The starting design was a helical minibinder of 74 residues, set against a LuxR family transcriptional regulator from Nocardioides.

Target sequence: MAAAEPLTPTPQERAQVPDGVLRPSLSPRERDVLRQLARGATYADIAAHLYVSENTVKTHVSSLYAKLAVSRRSDALAVARTLQLL

Starting design: SFRAAVLARIDPEQRGVFLRMTERYAGRALRLYRRTGSARRARRALLRRLVRAGYSRDAQAFMIIRFEELLRQQ

Folding the sequences together gives this model.
């Protein structure tokens, strides 16, 4: 069993850590879906735009909302704007 | 303190959202604890969720500590 060495970043590595390290990391598809939601798109519109099924869109929205700790579209957009994810 | 250091790294305008997200993650874990009687299971589930969401180790620790605080208030 390999022991995990505690990682203490150097001062240079700390200076390069973006502020976003303390916010969720969205997949490319989750970010695409988020951008479409911000434009007022319906799930059907998003599915057509991204060439996926509506069920796939629903899955991405569910994952996106879980990462943002929200349950509503308007809350997701407000959080995303505050965290500069758009 | 560790909590103060983590918050200082977050832009002031984003801190409120970060704290609200922390309460929601920790609260969900507390509900699992209440259902199962197992703090260990609830902590593990919280950690897995935070890892999947891509939070840094410092953010994960921040939110776990909040869960532990909520446990002590039970």
């Amino acid at each position: 069993m390999a022991a995990a060495e505690p990682l203490t970043p150097t001062p240079q590595e700390r200076a390069q850590v973006p502020d976003g390290v303390l916010r969720p990391s969205l997949s490319p598809r989750e970010r695409d879906v988020l951008r479409q939601l911000a434009r007022g798109a319906t799930y059907a519109d998003i599915a057509a735009h991204l060439y996926v099924s509506e069920n796939t869109v629903k899955t991405h929205v569910s994952s996106l909302y879980a990462k943002l700790a929200v349950s509503r579209r308007s809350d997701a957009l407000a959080v995303a704007r505050t965290l500069q994810l758009l | 303190s560790f909590r103060a250091a983590v918050l200082a790294r977050i832009d002031p305008e984003q801190r409120g959202v970060f704290l609200r997200m922390t309460e929601r993650y920790a609260g969900r874990a507390l509900r699992l604890y209440r259902r199962t009687g197992s703090a260990r299971r609830a902590r593990r589930a919280l950690l897995r969720r935070l890892v999947r969401a891509g939070y840094s180790r410092d953010a994960q620790a921040f939110m776990i500590i909040r869960f532990e605080e909520l446990l002590r208030q039970q």

All structures and binding effects described here were computed, and none was measured.

The binder's V6, I10, F18, Y55 and A59 gathered around L22 in a target loop. Along binder helix 2, Q14 and V17 met the target's T82 and L83, while M21, R24 and Y25 lay against target A69. Binder A53 and S56 made backbone hydrogen bonds with target S25 and V21, respectively. Each mutant was built on the running best, initially this design.

R9N, when placed in the running best, seemed unfavorable to predicted binding. The helix 1 arginine had grazed target D19, V21 and L22, whereas asparagine only brushed target V17. Losing a positive charge near D19 may have mattered, and R9 stayed.

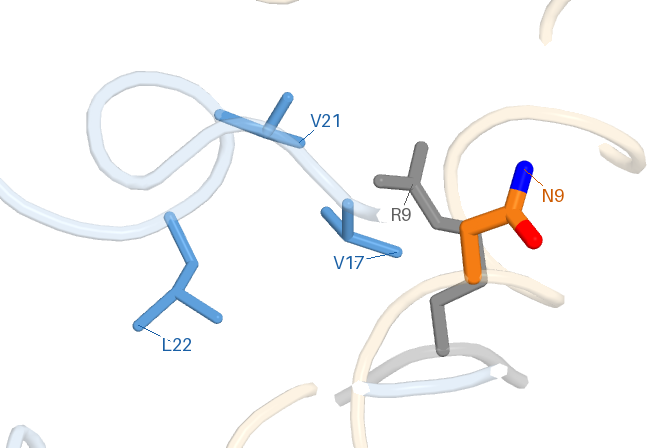
R9N beside target V17, V21 and L22, with the old side chain gray, the new one orange and target residues blue. In every panel, a dashed line is a polar contact in that particular model; some don't hold up in repeat predictions, and the text doesn't count them.

What Y25M produced was tighter predicted binding. The helix 2 tyrosine had hydrogen-bonded to the backbone of target A66 and K67. Methionine gave up those bonds but still rested on target A69, and binder M21 gained contact with target L83. A flexible nonpolar chain perhaps let the helix settle better. Y25M was carried forward.

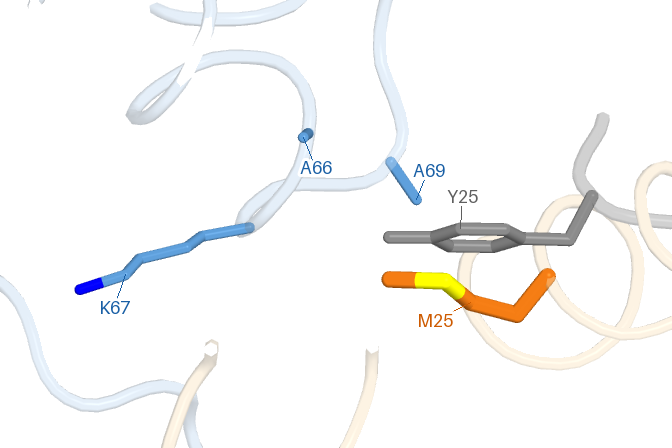
Y25M with target A66, K67 and A69.

With E13G on the binder, computed affinity roughly matched the running best. Both residues only skimmed target T82, suggesting that the glutamate contributed little. The substitution was not kept.

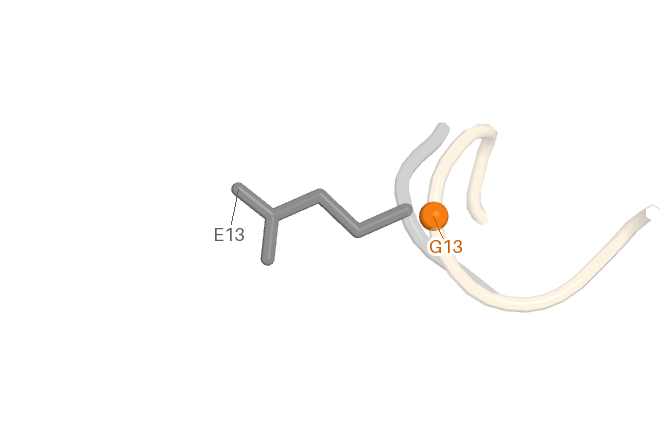
E13G, with no target residue close enough to draw.

Binding was next modelled for I10V, D11P and Y55F together, and the result was a gain over the running best. All three lay in binder loops. V10 still touched target L22, and P11 had no lasting target contact. F55 kept target L22 and P24 but lost the tyrosine's contact with R23 and its hydrogen bond to the K67 backbone. Proline may have stiffened its loop, though no substitution could be credited separately. All three were carried forward.

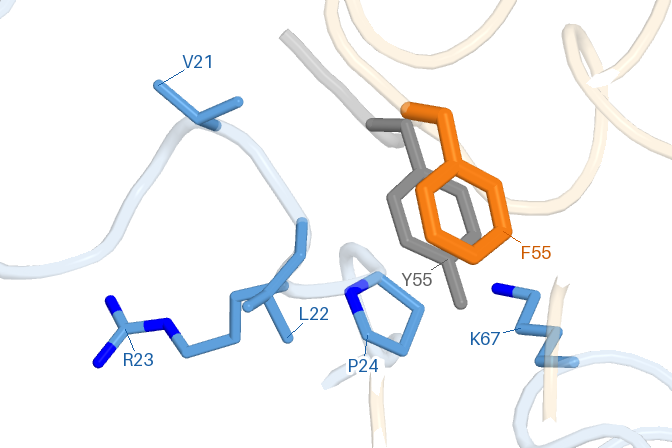
Y55F with target V21, L22, R23, P24 and K67.

Taken alone, M21W was predicted to bind less tightly than the running best. Methionine had fitted against target P24, L68 and A69. Tryptophan instead bonded to the L68 backbone and leaned on V79 and L83. The binder shifted and its Q14 lost the hydrogen bond to target T82, suggesting that the ring was too bulky here.

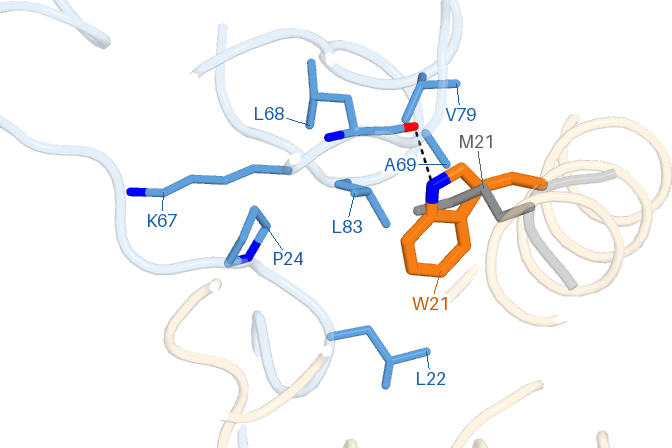
M21W among target L22, P24, K67, L68, A69, V79 and L83.

V6A, R9A and V17L, placed together in the running best, appeared highly unfavorable to modelled binding. Neither alanine made firm contact, and leucine met the same target V79, T82 and L83 as valine had. Yet the binder moved, separating its V10 from target L22 and its Q14 from target T82. The loss could not be assigned to one substitution.

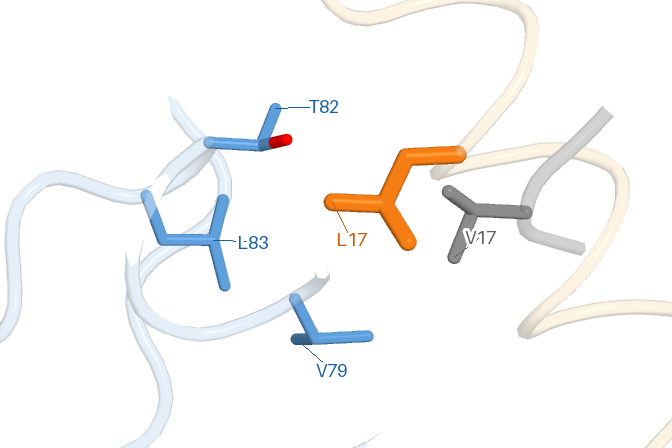
V17L against target V79, T82 and L83.

What R52F, A53E and D58N produced was much weaker predicted binding, with no reliable placement of the binder. R52 and D58 had made little or no contact, but A53, in helix 3, had bonded to target S25 and nestled against K67. Crowding there was a plausible cause, although this mutant did not isolate it.

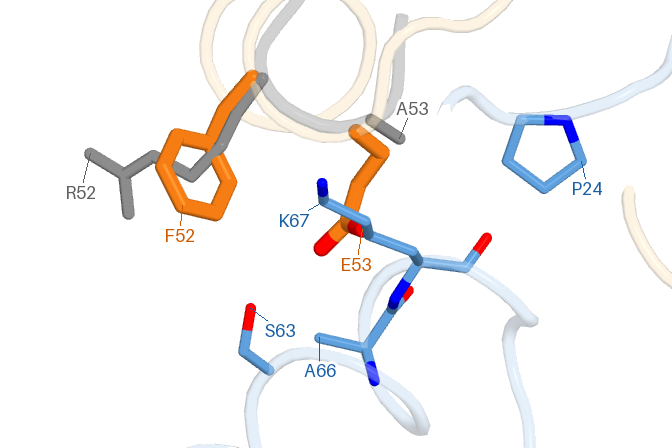
A53E and R52F laid onto the earlier design's pose, near target P24, S63, A66 and K67.

With R20L on the binder, expected affinity stayed about level with the running best. Although it lay in helix 2, neither side chain engaged the target steadily, and R20 was retained.

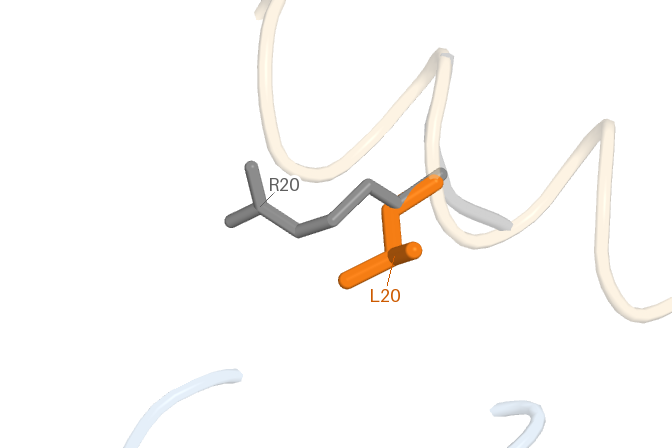
R20L, with no target residue near enough to show.

Binding was computed for L30I, and the result was approximate parity with the running best. This exchange of similar nonpolar residues in helix 2 involved no persistent target contact and was not adopted.

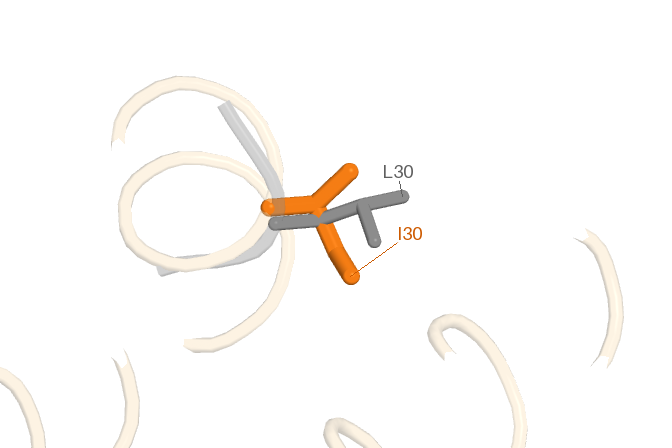
L30I, with no target residue within drawing range.

On its own, A59V was predicted to bind about as tightly as the running best. The helix 4 alanine had grazed target V21, and valine reached L22, but binder S56 lost its hydrogen bond to V21. The effects may have cancelled, and A59 stayed.

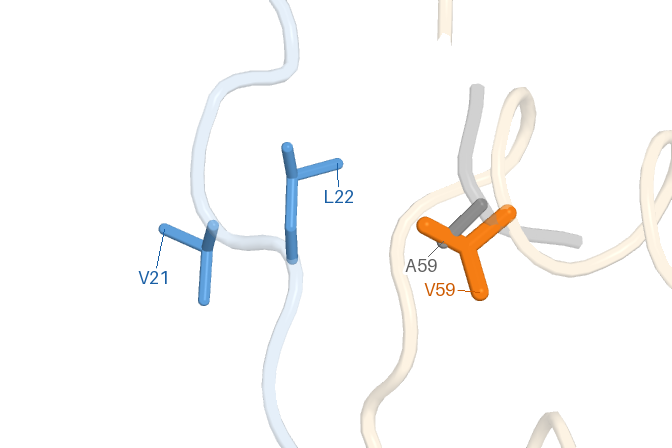
A59V beside target V21 and L22.

E13A, R24M and A53Q, introduced together, seemed strongly unfavorable to predicted binding. No dependable bound arrangement emerged, so new contacts could not be read. Binder position 13 had already tolerated glycine, leaving more suspicion on the changes at R24, which had touched target A69, and at the closely fitted A53.

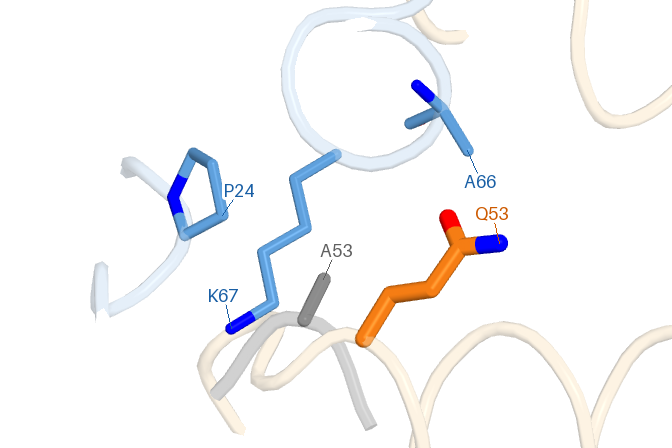
A53Q with target P24, A66 and K67.

What R9V, V10Y and S56F yielded was weaker modelled binding. V9 only brushed target L22, while Y10 lay on V21 and L22. F56 reached target Q16, P18 and V21 but lacked the serine's hydrogen bond to the V21 backbone. The binder shifted and its M21 left target P24, so the added aromatic contacts apparently did not repay the disruption.

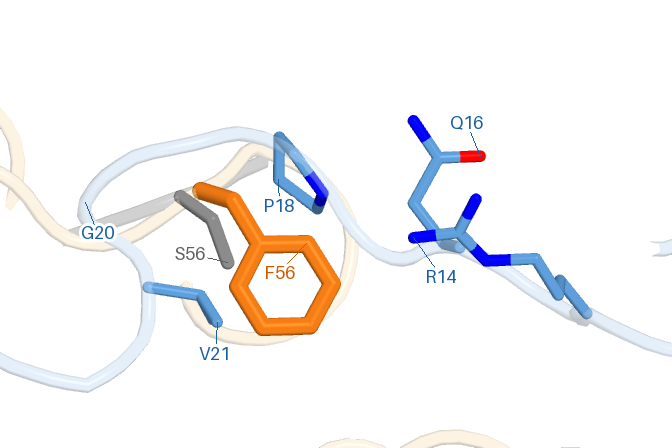
S56F with target R14, Q16, P18, G20 and V21.

With A53L on the binder, predicted affinity fell far below the running best, and again the complex could not be modelled with confidence. This time position 53 was isolated. Its backbone bond to target S25 probably required an approach so close that only a small side chain fitted, which would also account for the mutants carrying glutamate and glutamine there.

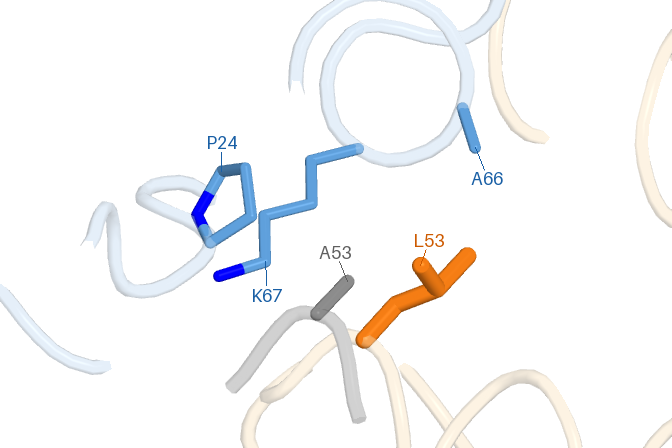
A53L with target P24, A66 and K67.

Binding was modelled for Q14N, and the result was a large loss relative to the running best. Glutamine had lain against target T82 and L83 while hydrogen-bonding to the T82 backbone. Asparagine kept only the L83 contact. It carried the same amide on a chain one carbon shorter, so reach appeared to matter.

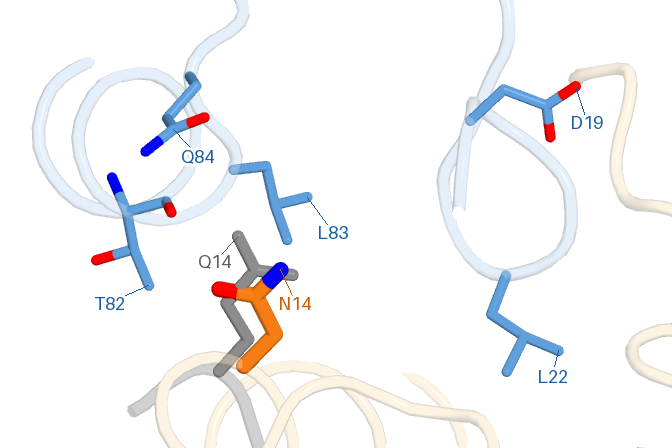
Q14N with target D19, L22, T82, L83 and Q84.

Taken alone, S56W was expected to bind less tightly than the running best. Tryptophan traded the hydrogen bond to target V21 for contact with G20. Binder R9 gained a salt bridge to target D19, but binder V10 and Q14 lost hold of L22 and T82, respectively. As with phenylalanine, a large ring seemed a poor replacement for this loop's small hydroxyl.

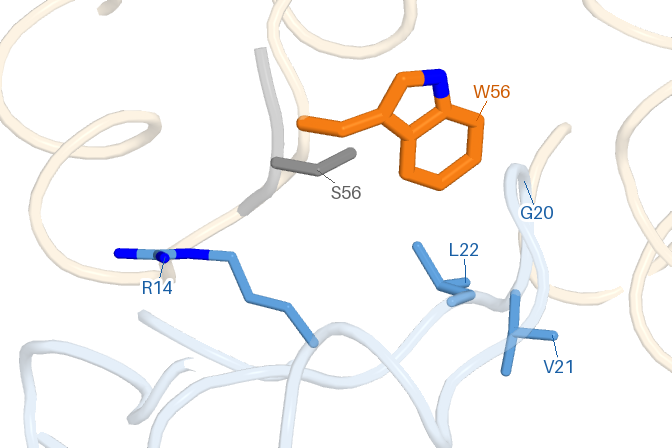
S56W with target R14, G20, V21 and L22.

V17P, F18L and R24N, when placed in the running best, appeared very unfavorable to computed binding. Proline kept target T82 but lost V79 and L83. L18 touched target L22 and now L83, and N24 bonded to the backbone of target A69, where arginine had simply rested. Proline, lacking a backbone NH, may have distorted helix 2, though its effect was not isolated.

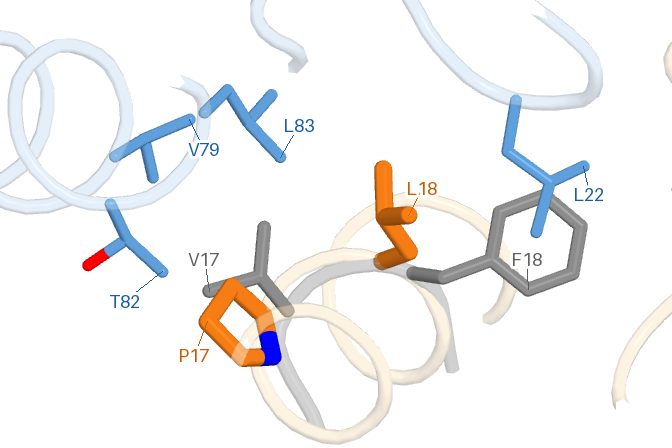
V17P and F18L with target L22, V79, T82 and L83.

What F18N produced was tighter predicted binding. Asparagine preserved the phenylalanine's contact with target L22 and added a hydrogen bond to its backbone. The binder shifted: its R9 formed a backbone bond and a salt bridge with target D19, and its P11 met target P18, while its M21 left target P24 and A69. The new polar links to the loop plausibly outweighed the lost packing. F18N was carried forward.

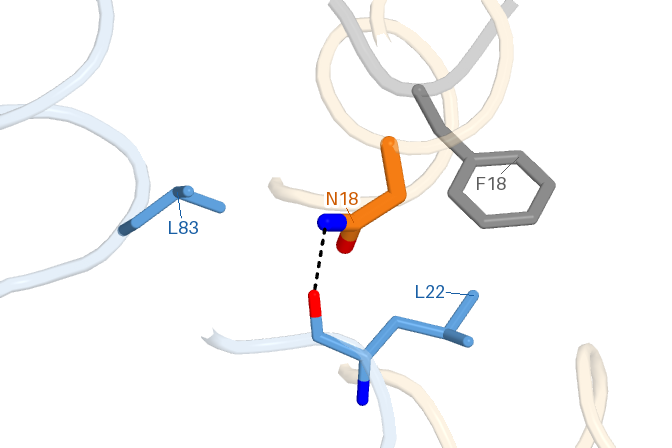
F18N with target L22 and L83.

With Q14L on the binder, computed affinity dropped sharply relative to the running best. Leucine could not donate the side-chain hydrogen bond to target T82 and, in a rearranged complex, lay on G20 and V21 instead. Binder R9 also lost its backbone bond to target D19. Together with Q14N, this suggested that the position needed both length and an amide.

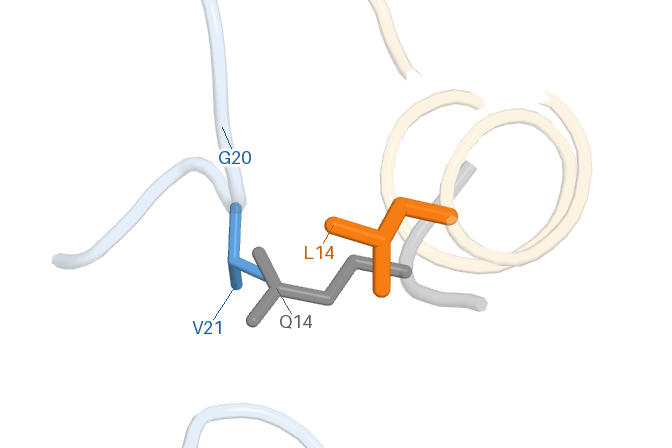
Q14L near target G20 and V21, with the old binder laid onto the new pose.

Binding was predicted for R24W, and the result was a loss relative to the running best. Both side chains rested on target A69. Binder M21 regained packing, but M25 lost target A69 and binder R49 lost a hydrogen bond to the target's A66 backbone. The ring may have displaced its neighbors, and R24 stayed.

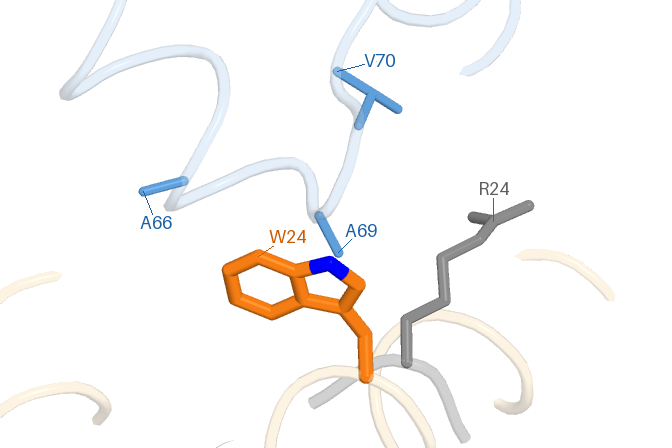
R24W with target A66, A69 and V70.

The best design overall carried I10V, D11P, F18N, Y25M and Y55F. It was predicted to bind far better than the start, with a confidently modelled interface.

Final design: SFRAAVLARVPPEQRGVNLRMTERMAGRALRLYRRTGSARRARRALLRRLVRAGFSRDAQAFMIIRFEELLRQQ

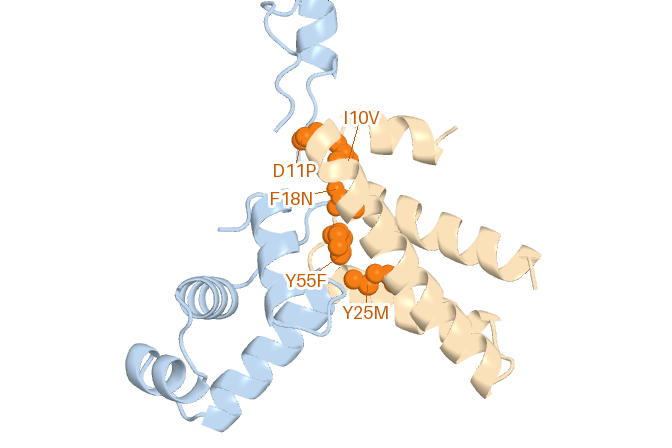
The whole final complex, with the target pale blue, the binder pale orange and side chains differing from the start as orange spheres.

The predictions favored a binder that surrounded target L22 with nonpolar side chains, here V6, V10, F55, A59 and F62, while making polar bonds along the same loop: R9 to target D19, N18 to the L22 backbone and S56 to the V21 backbone. At the target patch of V79, T82 and L83, they favored glutamine at binder position 14 and valine at 17, although 17 was only changed in combinations. Near target K67 to A69, they favored a small alanine at binder position 53, flexible methionines at 21 and 25, and arginine at 24. They weighed against enlarging A53, shortening Q14 or removing its amide, and placing bulky aromatics at binder positions 21, 24 or 56.